# Single and paired edits to a minibinder against molybdenum cofactor biosynthesis protein A

The target was molybdenum cofactor biosynthesis protein A from Blautia, possibly a single domain of it.

Target sequence: MNVAIITWGDESRILYDLLHRNGYNIVCIIEDNNCKWDLRYKEAPIVSSGKGAVMFEAGSIEKFIVPSLDEQLNYRAEKMISAYGIDLDNLLYAPIETLKGELSDDEKIAKICLYTERTELETMEIHAAEHCNLNCKNCSMFCGLVETCDFPCYQEFEEGIKQLKNFFPHIKKFRIIGGEPLLNPELDKYIRLIRNVYPYTDIRLISNGILVTKMSDQLIQTIIDNDVTFIVTQYISLKHSIDEINRFLSKTGIRYIVTEAVLEFQKIYNALGDSDIDENFYRCHWKGSCATMYGTKIATCYVPFVIHYLSDKFNLAIEETGKIDLMEEGLTAQEIIKRMHTPFDMCRYCAPKGNWTEWERLPDKNNTTIQDWSI

Starting minibinder: SDRERFMKLSNKLIDLYFEMKKSGNYDEEVIEEQRELIEELEKIPGQPQEYMEAVDVIDKKLNQ

Backbone model:
């Protein structure tokens, strides 16, 4: 089989060697960094995506293969070939973590699949609360605009996660976030449900740390028993409490990480809604890595689930798009993957290029302007 | 250098080719611009065969 590898790197060398010793012809390695175009890996030249597309059109390349390290690399490969009108049925995914293991060559090659054959999600996250006990300026989830306690419905989540399992038997990482998840009195039920539905998923609980020392013994034991990793985001507001938080957590037996200090927030929204959808979608480092579930619905990022807080506060006419209803009649895992990999209208309201500001508290929750949330 | 000029012109050719296909605009002026680039590219000496392959494919497609 005549193939091209997307992109250049250490994983591409592993994939090349596997394919080459198993009778594949690696026509080229595709990389758009022009500083690499003078290089070769063994018999394969490193070429632009445009040259790869011409070779595909000529029949010299039958399939493209991406060493599937993460979803951002997958999205880049998909963008590269789609820009030339090449159908994604011509892109194969080599799960690179499996390729590094002790499998036989035949087993490794059998793991290379079409995107429509994928049955695993890299990540999924849920909001255990939309409100927060920290009033951050430029919060990307608009927590300072949530005027009431706002908890998800456990029953809807239970229905949603069971249906999600039917589509995707495996999820590598399941994150519990929100505004502040420790505000949810039912958090232990959510943890147990996730572990029951996904016995092997990496469960991450992410908190601003303010309520860590007030966690109940029952919640602490639930975190331990369900093999949850507790992550404390070190906002500046924790500066005077971080030693106490470390002492408390170290005594509990919880596996935990305290992040490096968060000194800046990025303004990621464009409330004018005049951004280029395709450019934003394919440049966005949050899509796929922040895939979000709320109730019985999912999206490739959290924005569809939170944008209404902004639009309601400032009377903006924003039609919410990008949600996939898991209960939709006739829905397949393949259709879900397709929609999650497709640019959607909400991307017009994002500005993913750097607009960093120092972390601040919102000075007056009741007298905020659109510029506190948008570029 | 001959190499830098080749890469610049060949990328321009490839971009024009796929823009033509995407738009469906096969006007003689668009095709002639590509043919002029191909003639220029063929005059640049010493380029590796893999870099010439894409130019040759486009040349054949334009003559169909």
């Amino acid at each position: 089989m005549n193939v091209a590898i997307i992109t250049w790197g250490d994983e591409s060398r592993i994939l090349y060697d596997l394919l080459h010793r198993n009778g594949y012809n690696i026509v080229c390695i595709i990389e758009d960094n022009n500083c690499k175009w003078d290089l070769r890996y063994k018999e394969a030249p490193i070429v632009s995506s445009g040259k790869g597309a011409v070779m595909f059109e000529a029949g010299s390349i039958e399939k493209f293969i991406v060493p599937s390290l993460d979803e951002q690399l997958n999205y880049r490969a998909e963008k590269m070939i789609s820009a030339y009108g090449i159908d994604l049925d011509n892109l194969l995914y080599a799960p690179i973590e499996t390729l590094k293991g002790e499998l036989s060559d035949d087993e490794k090659i059998a793991k290379i699949c079409l995107y429509t054959e994928r049955t695993e999600l890299e990540t999924m996250e849920i909001h255990a609360a939309e409100h927060c006990n920290l009033n951050c300026k430029n919060c990307s989830m608009f927590c300072g605009l949530v005027e009431t306690c706002d908890f998800p419905c456990y029953q809807e989540f239970e229905e949603g996660i069971k249906q999600l399992k039917n589509f995707f038997p495996h999820i590598k990482k399941f994150r519990i976030i929100g505004g502040e998840p420790l505000l949810n009195p039912e958090l232990d039920k959510y943890i147990r449900l996730i572990r029951n539905v996904y016995p092997y998923t990496d469960i991450r609980l992410i908190s601003n740390g303010i309520l860590v020392t007030k966690m109940s013994d029952q919640l602490i034991q639930t975190i331990i028993d369900n093999d949850v990793t507790f992550i404390v985001t070190q906002y500046i507001s924790l500066k005077h409490s971080i030693d106490e938080i470390n002492r408390f957590l170290s005594k509990t037996g919880i596996r935990y990480i305290v992040t490096e200090a968060v000194l800046e927030f990025q303004k990621i929204y464009n409330a004018l809604g005049d951004s280029d959808i395709d450019e934003n979608f394919y440049r966005c480092h949050w899509k796929g890595s922040c895939a979000t579930m709320y109730g019985t619905k999912i999206a490739t990022c959290y924005v569809p689930f939170v944008i209404h807080y902004l639009s309601d506060k400032f009377n903006l006419a924003i039609e919410e798009t990008g949600k996939i209803d898991l209960m939709e009649e006739g829905l397949t895992a393949q259709e879900i993957i397709k929609r999650m990999h497709t640019p959607f209208d909400m991307c017009r309201y994002c500005a993913p290029k750097g607009n960093w500001t120092e972390w601040e508290r919102l000075p007056d929750k009741n007298n905020t302007t659109i510029q506190d949330w948008s570029i | 250098s001959d190499r830098e000029r080749f890469m610049k012109l060949s990328n321009k050719l490839i971009d024009l080719y796929f823009e033509m296909k995407k738009s469906g605009n096969y006007d003689e002026e668009v095709i002639e611009e590509q043919r002029e680039l191909i003639e220029e590219l063929e005059k640049i000496p010493g380029q590796p065969q893999e870099y010439m392959e894409a130019v040759d494919v486009i040349d054949k497609k334009l003559n169909q």

All structures and binding outcomes reported here were computed, and none was measured.

## 1. F18V

In the starting design, the initial reference, F18 on the binder's first helix rested against target A53, V54 and Y84. When F18V was introduced, the predicted complex was far weaker. No reliable binding arrangement emerged, probably because the short valine could not fill the space occupied by the ring.

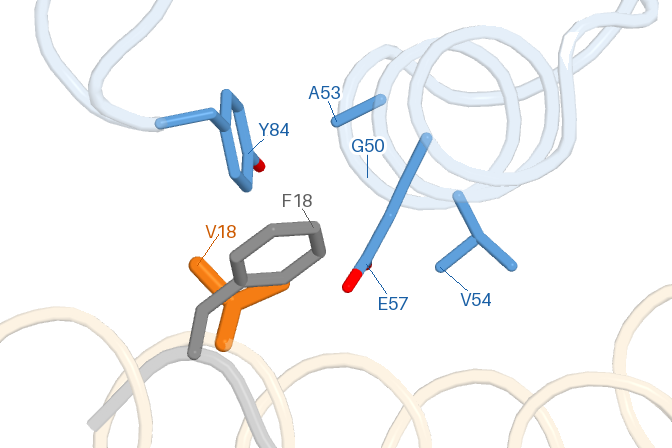
F18V beside target G50, A53, V54, E57 and Y84, with the old side chain gray, the new one orange and target residues blue. In every panel, a dashed line is a polar contact in that particular model; a bond that most other predictions lack is treated as absent in the text.

## 2. N11D and F18V

This design paired F18V with N11D, which altered a first-helix residue lying against target W37. The pair appeared to impair modelled binding severely, and the binder could not be placed with confidence. Since F18V alone had done the same, the contribution of N11D remained unknown.

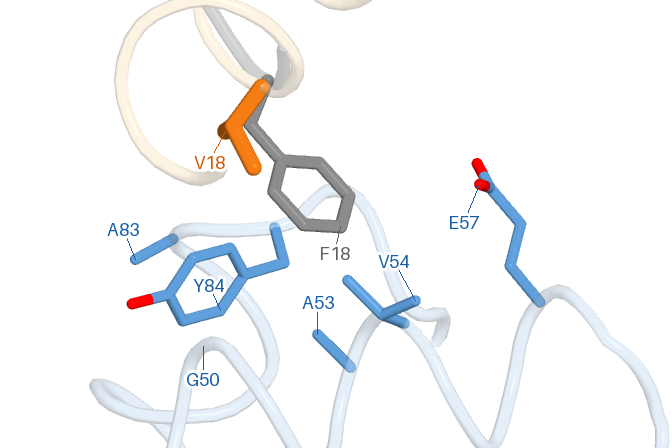
F18V laid onto the earlier pose, near target A53, V54 and Y84.

## 3. M7T

Binder M7, earlier in the same helix, also leaned on target W37. The predicted effect of M7T on binding was neutral, and the reference was retained. Threonine kept the tryptophan contact, suggesting that a long hydrophobic side chain was unnecessary here.

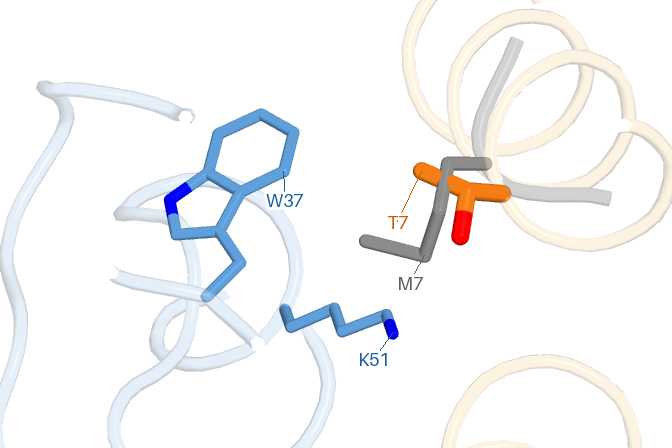
M7T with target W37 and K51.

## 4. I14V

The edit I14V shortened a first-helix side chain that met target G50, K51 and V54. Predicted affinity improved, and this design became the reference. Valine still touched G50 and V54 but no longer K51. Binder Y51 gained contact with target P45, while binder Y17 stopped lying against target E57 but kept its hydrogen bond. The smaller hydrophobic group may have let the helices settle together more comfortably.

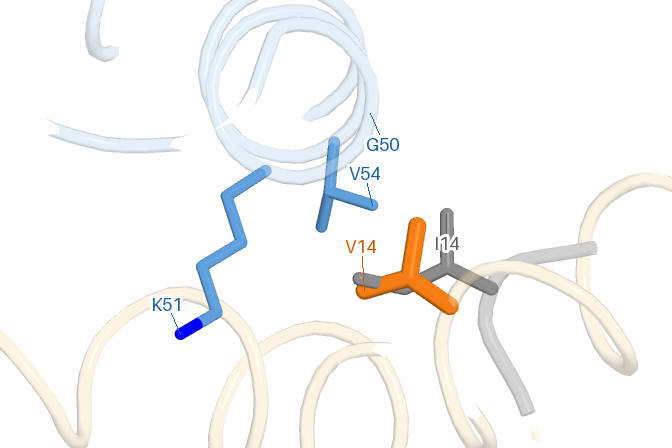
I14V with target G50, K51 and V54.

## 5. Y51D

Y51, on the binder's third helix, lay against target P45. When Y51D was introduced, the modelled complex was about as tight as the reference, which stayed in place. Aspartate made no lasting target contact. Binder E50 also lost touch with P45, and binder E53 lost a hydrogen bond to target S60. These contacts apparently contributed little in this background.

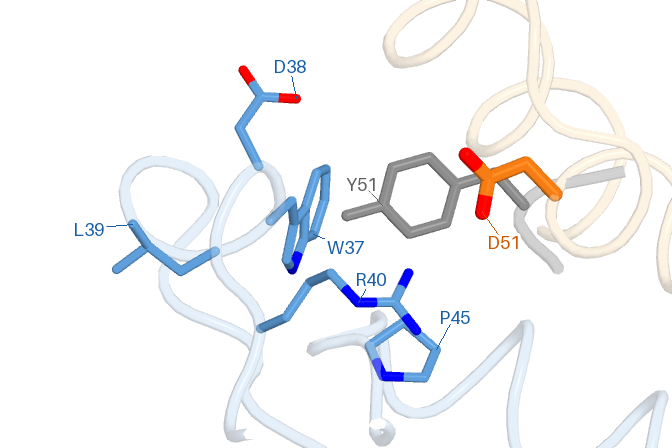
Y51D with target W37, D38, R40 and P45.

## 6. Y17F

Y17F removed the hydroxyl through which this first-helix tyrosine hydrogen-bonded to target E57. The edit appeared to impair predicted binding and was not kept. Phenylalanine only grazed E57, and the binder lost both the N11 hydrogen bond to target S48 and the Y51 contact with target P45. A donor for the glutamate probably helped hold the helix in position.

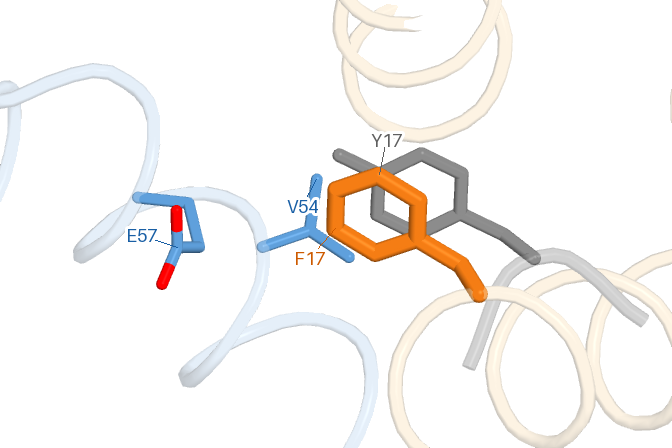
Y17F with target V54 and E57.

## 7. F6P

Binder F6, early in the first helix, had no persistent target contact in the reference. The computed effect of F6P on binding was negative. Proline made no steady contact either, and binder Y51 separated from target P45. Because proline lacks a backbone amide hydrogen, it may have distorted the helix that presented the binding residues.

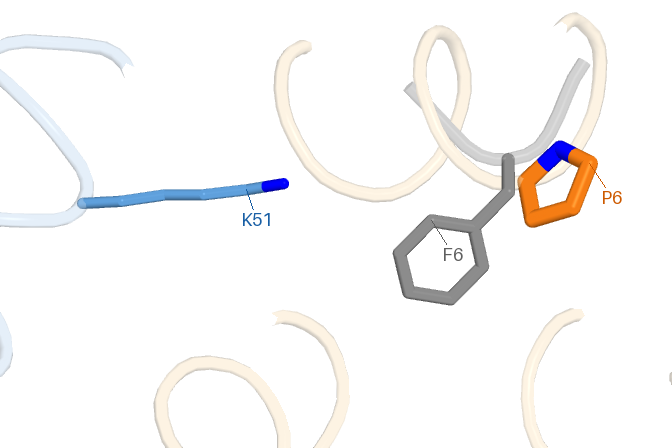
F6P near target K51.

## 8. F18M and I58V

In the reference, binder F18 touched target G50, A53, V54, E57 and Y84, while I58 on the third helix touched target V54. With F18M and I58V together, predicted affinity fell far below that of the reference, and no dependable pose was found. Flexible methionine may have been a poor substitute for a flat ring, although the shortening at position 58 could also have contributed.

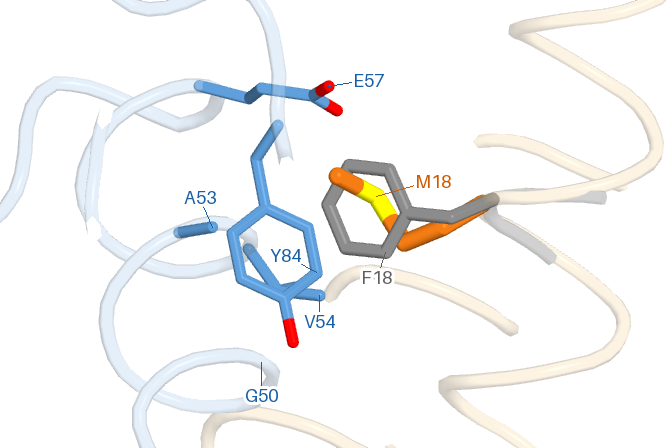
F18M laid onto the earlier pose, near target A53, V54, E57 and Y84.

## 9. M7V and F18H

Binder M7 by then only brushed target W37 and K51, whereas F18 sat in its patch around target V54 and Y84. When M7V and F18H were introduced, the predicted complex was much weaker and its geometry uncertain. The earlier tolerance of threonine at position 7 made the smaller, more polar histidine ring the likelier cause, but neither edit was tested alone.

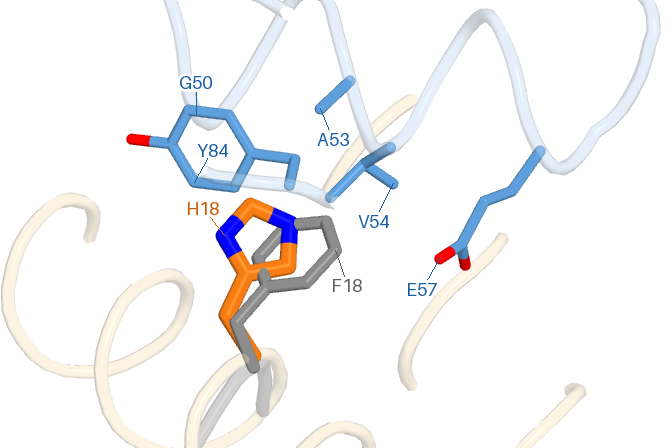
F18H laid onto the earlier pose, near target A53, V54, E57 and Y84.

## 10. M7N and E42R

M7N replaced the same loosely engaged methionine, and E42R reversed the charge of a second-helix residue with no steady target contact. The pair appeared to enhance modelled binding, and both edits entered the reference. Binder N7 lay against target W37 and hydrogen-bonded to target D38, while R42 formed no lasting contact. An amide plausibly suited this partly polar surface, but arginine might have acted through overall charge or helix stability, so neither edit could be credited alone.

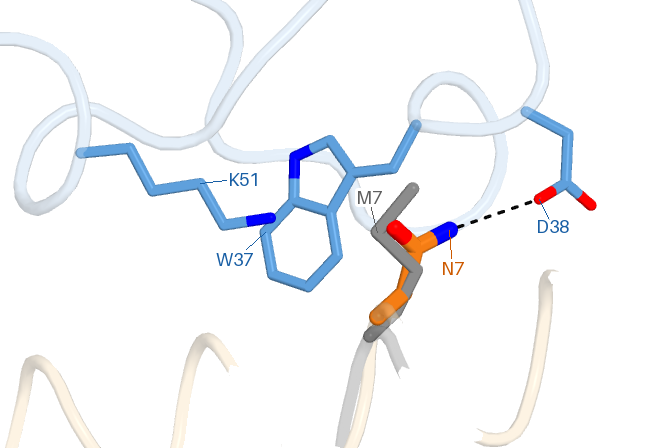
M7N with target W37, D38 and K51.

## 11. S10D

Binder S10, on the first helix, hydrogen-bonded to target K51. The predicted effect of S10D was positive, and this design became the reference.

The pose shifted, leaving D10 in only marginal contact with K51. Binder N7 exchanged its hydrogen bond to target D38 for one to K51, and binder R3 and Y17 came to rest against target D38 and E57, respectively. Binder N11 lost its contacts with target W37 and S48. A negative charge near the lysine may have helped, but no salt bridge from D10 was seen, and the gain could have come from the repositioning.

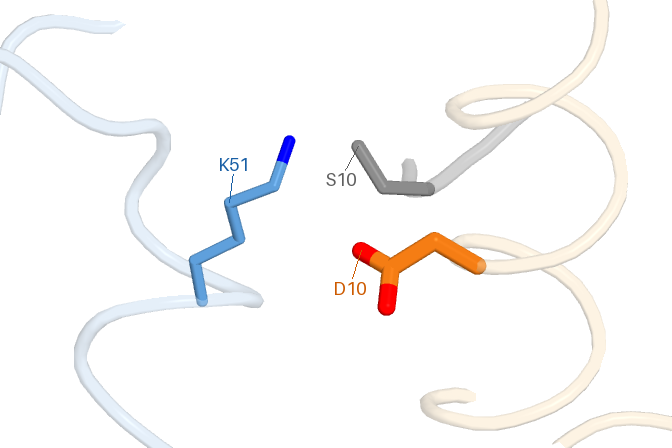
S10D with target K51.

## 12. F18V

F18V was applied to the repositioned reference, in which binder F18 contacted target A53, V54, E57 and Y84. Predicted affinity declined sharply, again without a credible pose. The edits accumulated elsewhere had apparently not relieved the dependence on this ring.

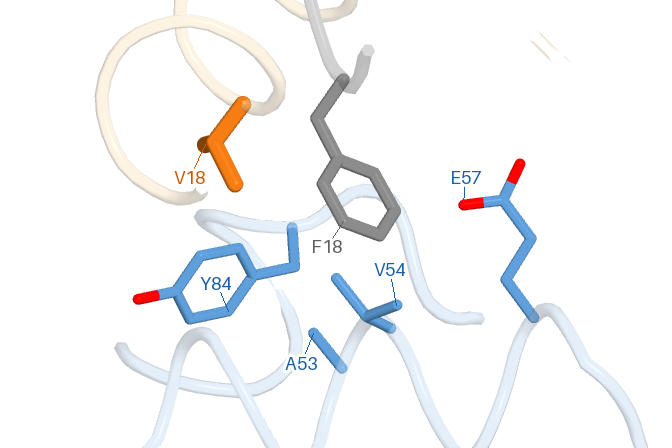
F18V with target A53, V54, E57 and Y84.

## 13. F6E and F18E

Binder F6 now rested on target K51, and F18 held the patch beside target E57. When F6E and F18E were introduced, the modelled complex was far weaker.

Binder E6 formed a salt bridge with K51, but E18 brought a negative charge close to E57. Binder D10 gained contact with target G50 and K51, and R3 moved its packing from target D38 to N34. The binder also lost the N7 hydrogen bond to K51 and the V14 contact with G50. Repulsion and the missing ring probably outweighed the new salt bridge, though the edits were not separated.

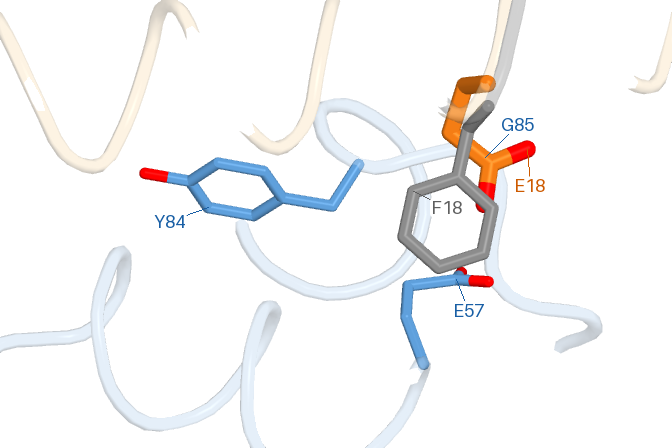
F18E with target E57, Y84 and G85, the old binder laid onto the new pose.

## 14. A54W

A54, on the binder's third helix, fitted against target V54 and M55. A54W appeared to impair predicted binding greatly, and the design was not kept. No trustworthy pose remained, most likely because tryptophan was too bulky for a site where the helices approached closely.

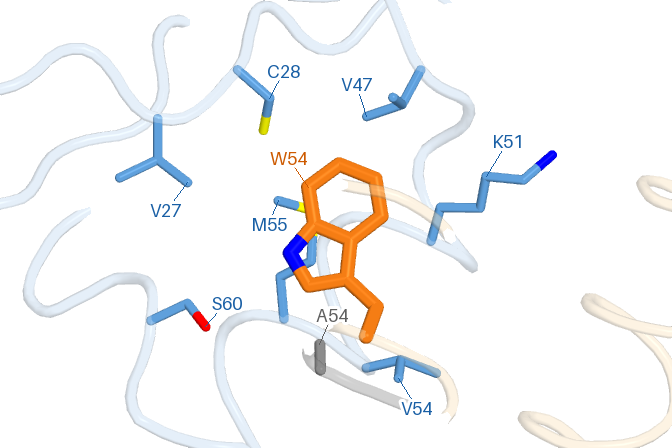
A54W laid onto the earlier pose, near target K51, V54 and M55.

## The best design and what the target favored

The best was design 11, which carried M7N, S10D, I14V and E42R. It was predicted to bind far better than the starting design, with a confidently modelled interface.

Final sequence: SDRERFNKLDNKLVDLYFEMKKSGNYDEEVIEEQRELIEELRKIPGQPQEYMEAVDVIDKKLNQ

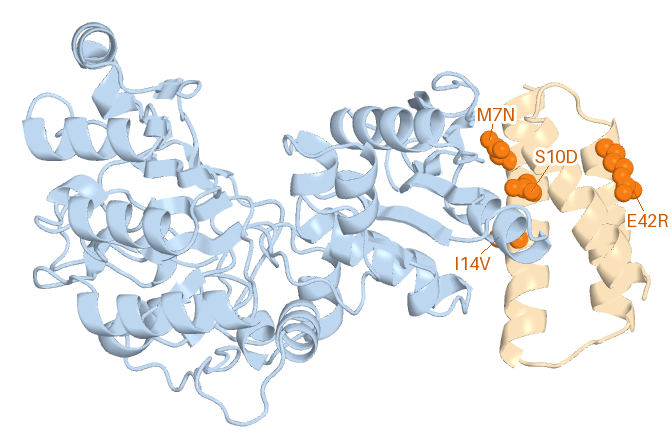
The final complex, with the target pale blue, the binder pale orange and side chains that differ from the start as orange spheres.

The predictions favored a hydrophobic center against the target helix bearing G50, A53, V54 and M55. Phenylalanine at binder position 18 mattered most clearly, since every design that replaced it fared far worse. Nearby, compact side chains were preferred: valine over isoleucine at position 14, and alanine over tryptophan at position 54. Binder Y51, V57 and I58 extended this surface, although Y51 had been replaceable in an earlier background.

Around the center, the models favored polar partners. Target E57 took a hydrogen bond from binder Y17 and salt bridges from binder K21 and K61. Binder R3 paired with target D38, and binder E50 with target R40, although these salt bridges were not tested by editing. Near target K51, aspartate was preferred to serine at binder position 10, while asparagine at position 7 was supported only together with E42R.

The predictions argued against shrinking the ring at binder position 18 or putting an acid there, removing the Y17 hydroxyl, adding bulk at position 54, and placing proline in the first helix.